Designing an antibody Fv against inositol monophosphatase

The target is inositol monophosphatase from Pseudomonadota: MSTTGSQPSQSSEPTQLLHLVFGGELTSLEGITFRDLSKLDIVGIFPDYASAAMAWKAKAQQTVDSALTRYFIVHLHKLLQP

The starting Fv, with each chain numbered sequentially, is: VH: DVQLQESGPSLVKPSQTLSLTCSVTGDSIKDKNWSWIRKFPGNRLEYMGYVSSKGKAKYNPSLKSRISITRDTSKNQYYLDLNSVTTEDTATYYCANWFLDYWGQGTLVTVSA VL: DIVLTQSPATLSVTPGNSVSLSCRASQSVILFLHWYQQKSHESPRLLIKFASKLESGIPSRFSGSGSGTDFTLSINSVETEDFGMYFCQQDIDHLYTFGGGTKLEIK

None of these binders has been made or tested, so all structures and outcomes are computed predictions.

The first trial combines heavy-chain N33R/light-chain I92E, and the modelled interface deteriorates sharply. Originally, heavy-chain Asn33 hydrogen-bonds with target Gln61 and rests against Val64, while light-chain Ile92 lies against target Leu29 and Arg70. The variant cannot be placed reliably. Either new charge might suit these close contacts poorly, and the starting Fv remains the working design.

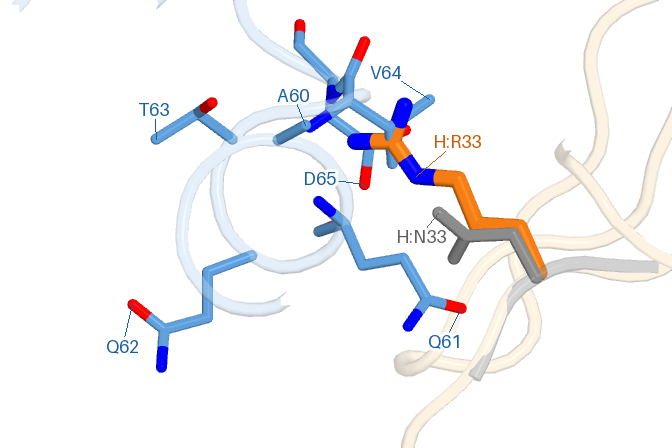
Heavy-chain N33R is overlaid on the earlier pose beside target residues Ala60 to Asp65, with the old side chain gray, the new one orange and the target blue. Here and below, any dashes link polar atoms that lie close in one sampled model; the discussion ignores those that don't recur across predictions.

With heavy-chain F99W/light-chain F32V, the modelled interaction gets much weaker. The tryptophan keeps target Trp56 and Lys57 but trades Gln61 for Ala60. The valine loses the contact that light-chain Phe32 makes with target Phe72, and light-chain Ile92 comes away from target Leu29 and Arg70. Removing an aromatic ring may leave this patch underfilled, though the tryptophan could share the blame.

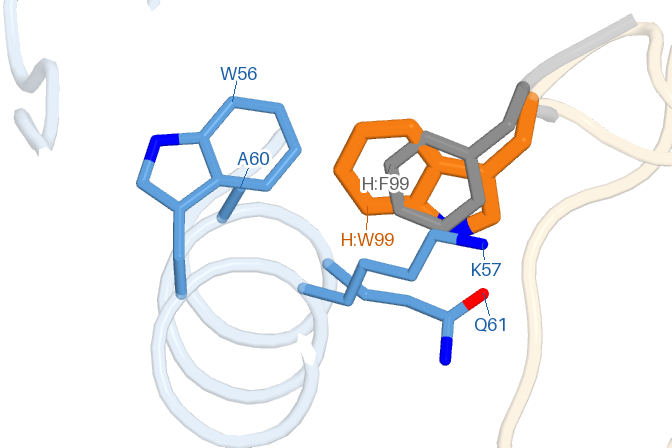
Heavy-chain F99W is shown with target Trp56, Lys57, Ala60 and Gln61.

Light-chain F50Y/D93S is predicted to be harmful. The tyrosine meets target Trp56 as the phenylalanine does, but the serine only grazes target Leu29, against which the aspartate packs. Despite gains elsewhere, light-chain Gln27 leaves target Glu30 and light-chain Ile92 stops packing against target Arg70, suggesting a looser fit.

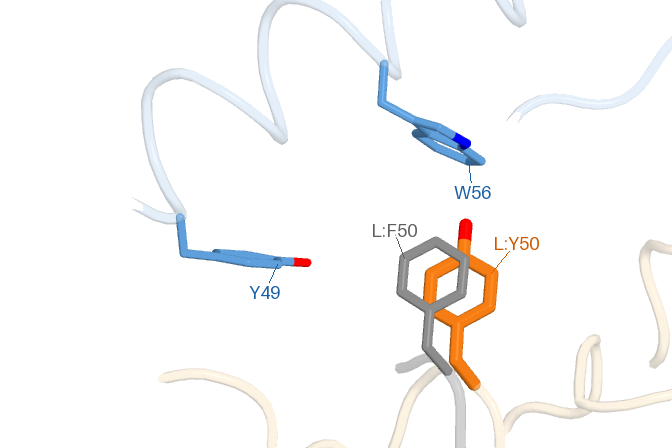
Light-chain F50Y appears beside target Tyr49 and Trp56.

The next trial, light-chain F50H/I92L, leaves the modelled interaction about as strong as before. The Fv, however, sits differently. The histidine meets target Met54 instead of Trp56, and the leucine meets target Trp56 and Lys57 instead of Leu29 and Arg70. The result therefore says little about the original site, and the working design stays as it is.

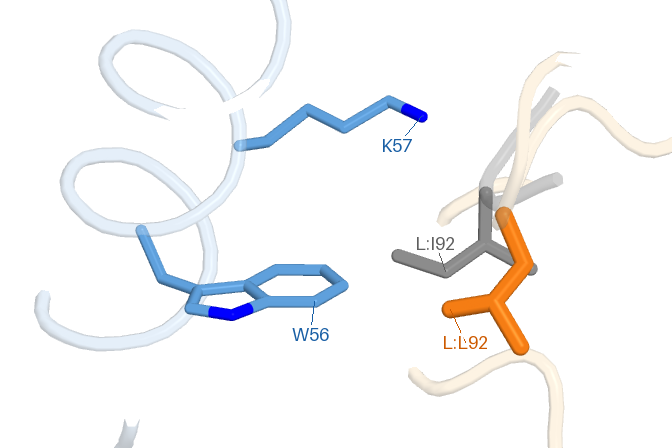
Light-chain I92L is shown near target Trp56 and Lys57, with the old binder overlaid on the new pose.

Light-chain S28L/F32L is predicted to be harmless, but offers no advantage and is not kept. Light-chain Leu28 reaches target Ile32, where the serine only skims the surface, and light-chain Leu32 holds target Phe72 and adds Trp56. Leucine thus seems large enough for this patch. Heavy-chain Asn33 loses its hydrogen bonds with target Gln61, perhaps offsetting the gains.

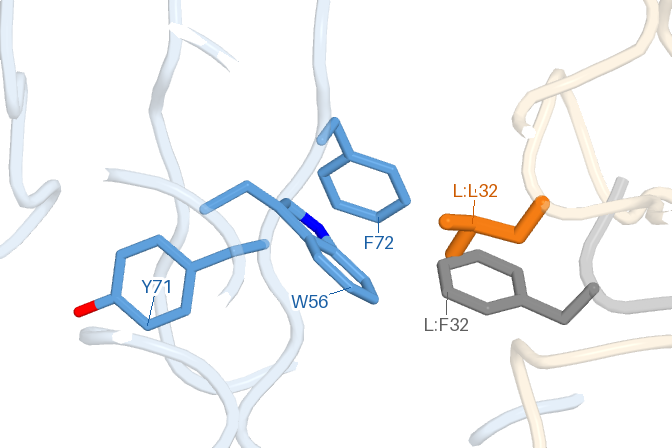
Light-chain F32L is drawn with target Trp56, Tyr71 and Phe72.

After heavy-chain Y50Q/light-chain S28Q, the modelled interface deteriorates greatly. Heavy-chain Tyr50 covers target Val64, which its replacement hardly reaches. Light-chain Gln28 picks up target Glu30, but its neighbour Gln27 gives up that contact. The likelier cost is the loss of a broad ring against the nonpolar valine, along with a backbone hydrogen bond from heavy-chain Asn33 to target Gln61.

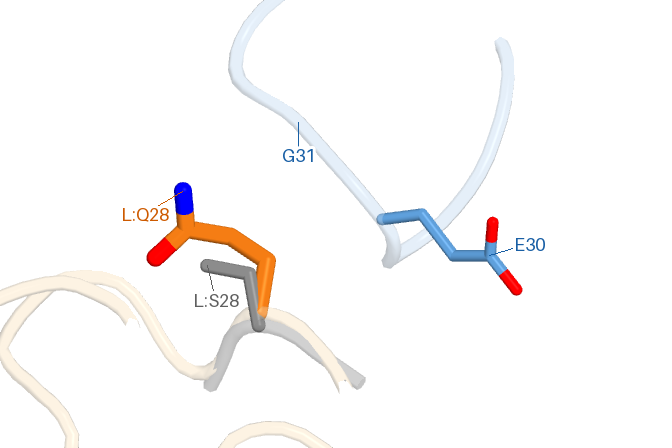
Light-chain S28Q appears with target Glu30 and Gly31.

Heavy-chain F99L/light-chain F32Y is predicted to be neutral and is set aside. The leucine preserves the phenylalanine's contacts with target Trp56, Lys57 and Gln61, so a ring may be unnecessary there. The tyrosine retains target Phe72 and adds hydrogen bonds to Trp56 and the Tyr71 backbone. Heavy-chain Lys32 and Asn33 give up some contact with target Gln61, which may cancel any benefit.

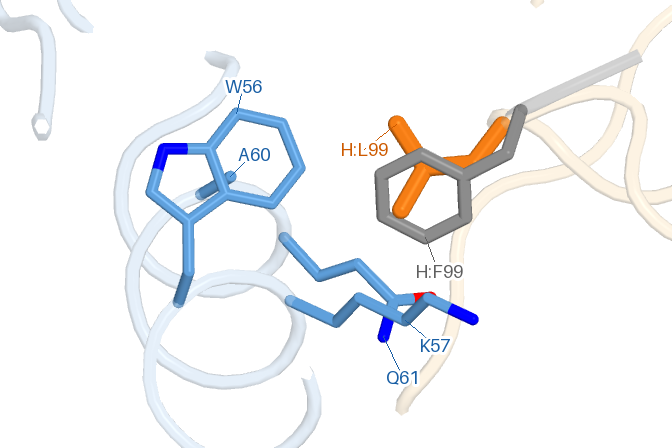
Heavy-chain F99L is shown among target Trp56, Lys57, Ala60 and Gln61.

Pairing heavy-chain F99W/light-chain F50L makes the modelled interaction weaker. The tryptophan adds target Ala60 to the existing contacts, and the leucine still meets target Trp56, so the local contacts do not explain the decline. Light-chain Ile92 loses its packing on target Arg70, as in the earlier F99W trial, hinting that the larger ring shifts the fit.

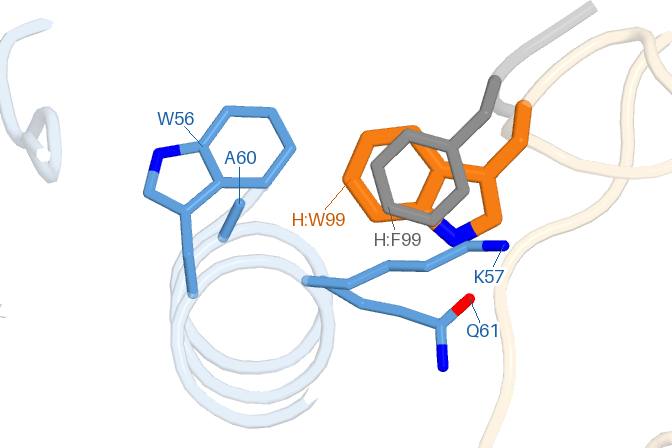
Target Trp56, Lys57, Ala60 and Gln61 are drawn around heavy-chain F99W.

With heavy-chain D101E/light-chain S28A, the modelled interface improves. Heavy-chain Asp101, in CDR-H3, scarcely reaches target Lys57, whereas glutamate, longer by a methylene group, forms a salt bridge with it. Heavy-chain Phe99 also gains target Ala60. The alanine, like the serine, only brushes target Leu29 and Glu30, so the salt bridge is the more plausible cause, although neither change is tested alone. Both enter the working design.

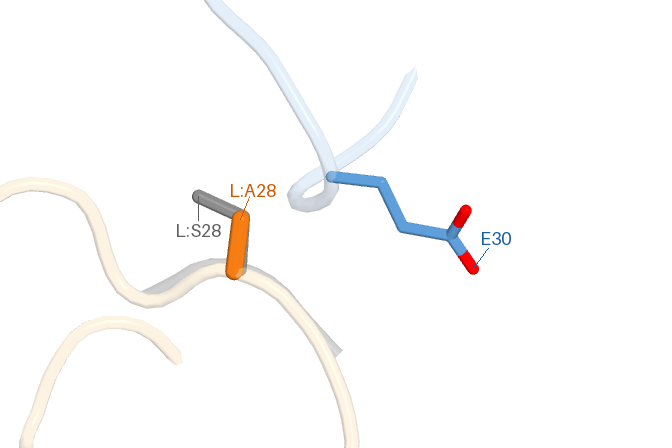
Light-chain S28A is shown beside target Glu30.

On this new background, heavy-chain W98M/light-chain F50Y is predicted to be harmful. The methionine touches target Ala60, Gln61 and Val64, just as the tryptophan does, and the tyrosine keeps target Trp56. A flexible side chain may cover this surface less well than a rigid ring, but F50Y also features in an earlier decline, and the contacts do not settle the cause.

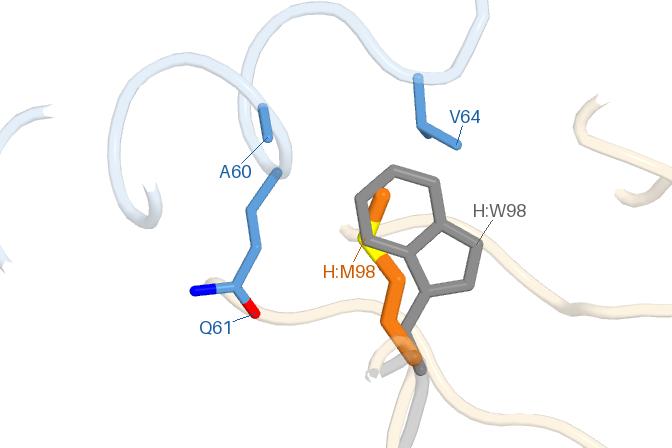
Heavy-chain W98M appears with target Ala60, Gln61 and Val64.

Heavy-chain S53G/W98F makes little difference to the modelled interface and is not adopted. Heavy-chain Ser53 has only a marginal contact with target Gln61 to lose. The phenylalanine gives up target Ala60 and Gln61 but stays on Val64, suggesting that a ring against this valine may be enough.

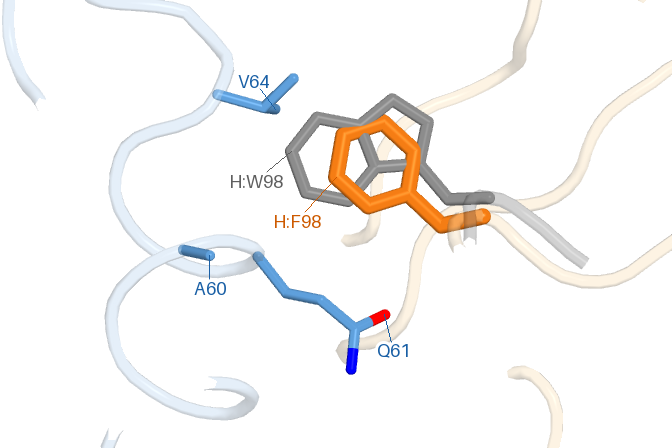
Heavy-chain W98F is drawn beside target Ala60, Gln61 and Val64.

In the trial of heavy-chain K56L/K58I, the modelled interaction gets far weaker. Heavy-chain Lys56 lies against target Asp65, which the leucine hardly touches, while neither residue at heavy-chain position 58 makes a lasting contact. Removing positive charge near an acidic residue is a plausible cost. Heavy-chain Asn33 also loses its hydrogen bond to the backbone of target Gln61.

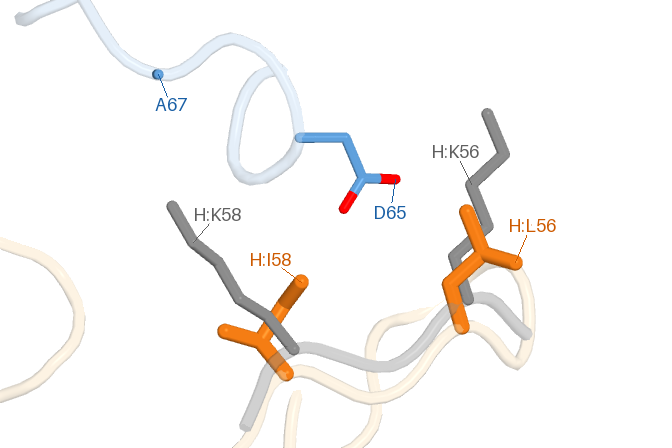
Heavy-chain K56L/K58I is shown with target Asp65 and Ala67.

Light-chain L31Y/I92F is predicted to be helpful. Light-chain Leu31 has no stable partner, but tyrosine hydrogen-bonds to the backbone of target Ile73. In CDR-L3, the phenylalanine keeps the isoleucine's contacts with target Leu29 and Arg70 and extends to Leu26 and Phe72, apparently filling this largely hydrophobic patch better. Some contacts lapse, including a hydrogen bond from light-chain His94 to the backbone of target Val64. Either change could supply the benefit, and both join the working design.

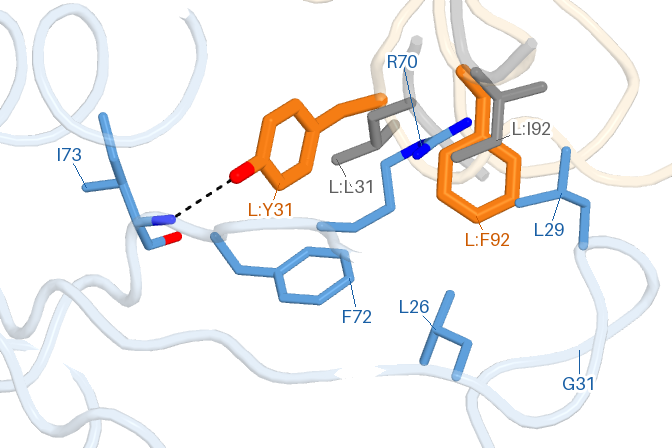
Light-chain L31Y/I92F appears with target Leu26, Leu29, Gly31, Arg70, Phe72 and Ile73.

With heavy-chain N33K/light-chain A28V, the modelled interface deteriorates badly. The lysine still touches target Val64 but lacks the asparagine's hydrogen bonds with Gln61. Heavy-chain Lys32, Tyr50 and Ser52 also lose target Gln61, Val64 and Asp65, respectively. The valine forfeits only a faint contact with target Leu29, so the long, charged lysine is the likelier source of disruption.

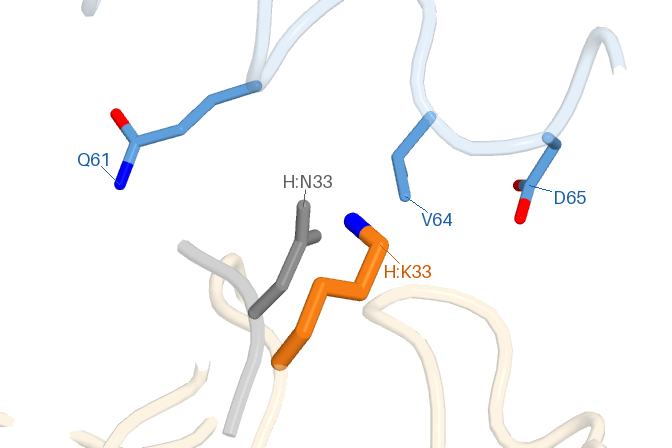
Heavy-chain N33K is shown near target Gln61, Val64 and Asp65.

Heavy-chain N33D/light-chain F92Y is predicted to be very harmful. No dependable arrangement of the complex emerges, so the new contacts are unknown. Aspartate matches asparagine in size, but carries a charge and lacks the amide hydrogen-bond donor, which could spoil the pairing with the backbone of target Gln61.

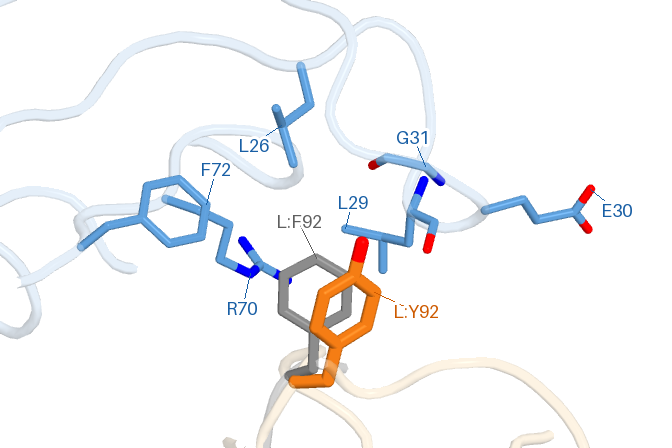
Light-chain F92Y is overlaid on the earlier pose with target Leu26, Leu29, Glu30, Gly31, Arg70 and Phe72.

Heavy-chain S53R/light-chain F92Y leaves the modelled interaction essentially unchanged and is not retained. The arginine reaches target Gln62, where the serine has no steady partner. The tyrosine exchanges packing on target Leu26 and Phe72 for a hydrogen bond to the Gly31 backbone. Its tolerance here points to heavy-chain N33D as the main problem in the preceding trial.

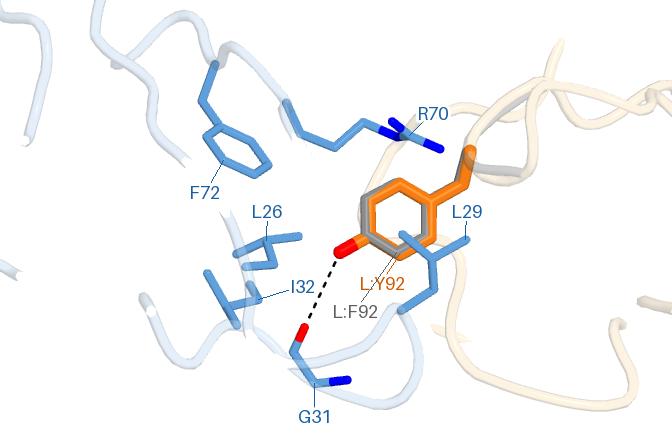
Light-chain F92Y is drawn with target Leu26, Leu29, Gly31, Ile32, Arg70 and Phe72.

Under heavy-chain N33R/S52K, the modelled interaction becomes much weaker. The original asparagine and serine hydrogen-bond with target Gln61 and Asp65, respectively, whereas the variant has no trustworthy placement. Positive charge might seem attractive near Asp65, but these long side chains probably cannot fit where short polar ones do.

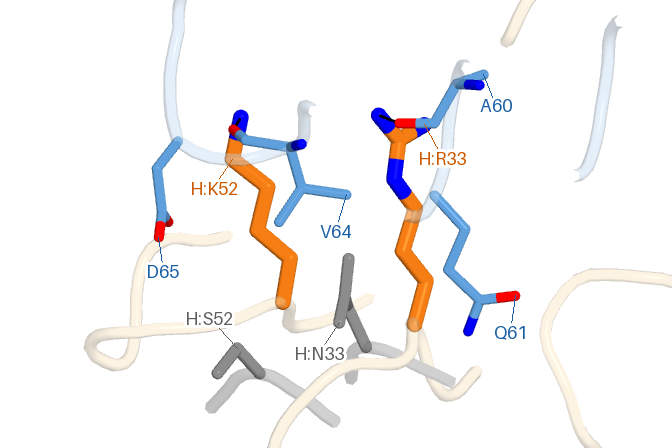
Heavy-chain N33R/S52K is shown with target Ala60, Gln61, Val64 and Asp65.

With light-chain I30N/D93S, the modelled interface deteriorates. Light-chain Ile30 sits against target Ile32 and Phe72, while the polar asparagine only grazes Ile32. The serine again loosens contact with target Leu29, and light-chain Tyr31 loses its bond to target Ile73. Lost packing seems to outweigh new hydrogen bonds from light-chain His94, though either change could be responsible.

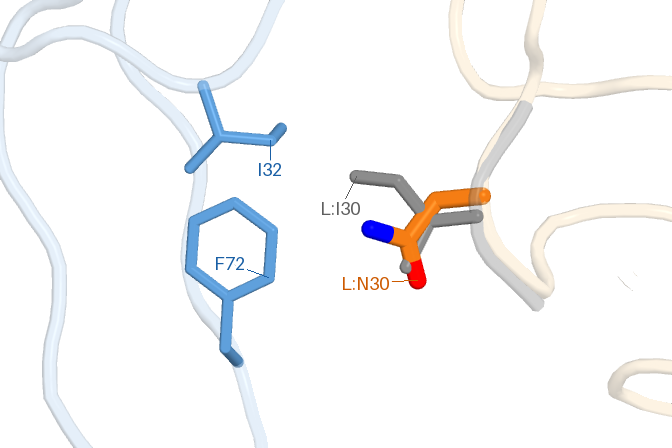
Light-chain I30N appears beside target Ile32 and Phe72.

The best design overall carries heavy-chain D101E and light-chain S28A/L31Y/I92F. Its interface is confidently modelled and predicted to be far better than that of the starting Fv.

Its sequence is: VH: DVQLQESGPSLVKPSQTLSLTCSVTGDSIKDKNWSWIRKFPGNRLEYMGYVSSKGKAKYNPSLKSRISITRDTSKNQYYLDLNSVTTEDTATYYCANWFLEYWGQGTLVTVSA VL: DIVLTQSPATLSVTPGNSVSLSCRASQAVIYFLHWYQQKSHESPRLLIKFASKLESGIPSRFSGSGSGTDFTLSINSVETEDFGMYFCQQDFDHLYTFGGGTKLEIK

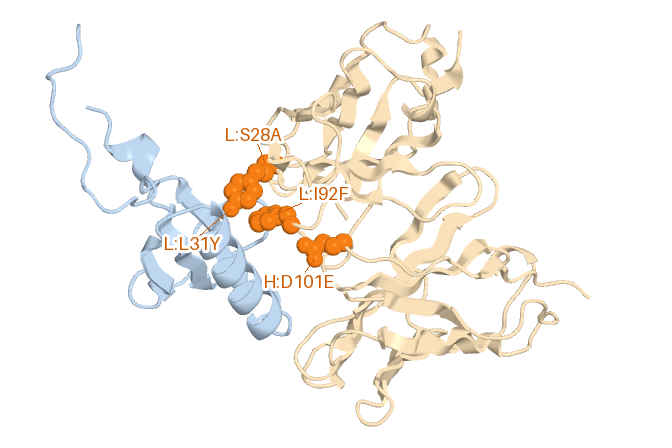
The final complex shows the target in pale blue, the binder in pale orange and the side chains that differ from the start as orange spheres.

On the heavy chain, the predictions favor short polar residues flanked by rings: Asn33 bonding with target Gln61, Ser52 bonding with target Asp65, and Tyr50 and an aromatic residue at position 98 covering target Val64. They also favor complementary charges with enough reach, namely heavy-chain Lys56 beside target Asp65 and heavy-chain Glu101 at target Lys57. At heavy-chain position 99, phenylalanine or leucine suits the helix bearing target Trp56.

On the light chain, the predictions favor hydrophobic coverage of target Leu26, Leu29, Ile32, Trp56 and Phe72. Light-chain Ile30, Phe50, a ring or leucine at position 32 and a ring at position 92 provide it, while light-chain Tyr31 adds a hydrogen bond to the backbone of target Ile73.

Because the changes come in pairs, the cautions are inferences. The most consistent is to avoid a charged residue at heavy-chain position 33. The predictions also discourage heavy-chain Gln50, Met98 and Trp99, and removing heavy-chain Lys56 and Lys58 together. On the light chain, they disfavor Asn30, Val32 and Ser93, each of which gives up packing against the target's hydrophobic surface.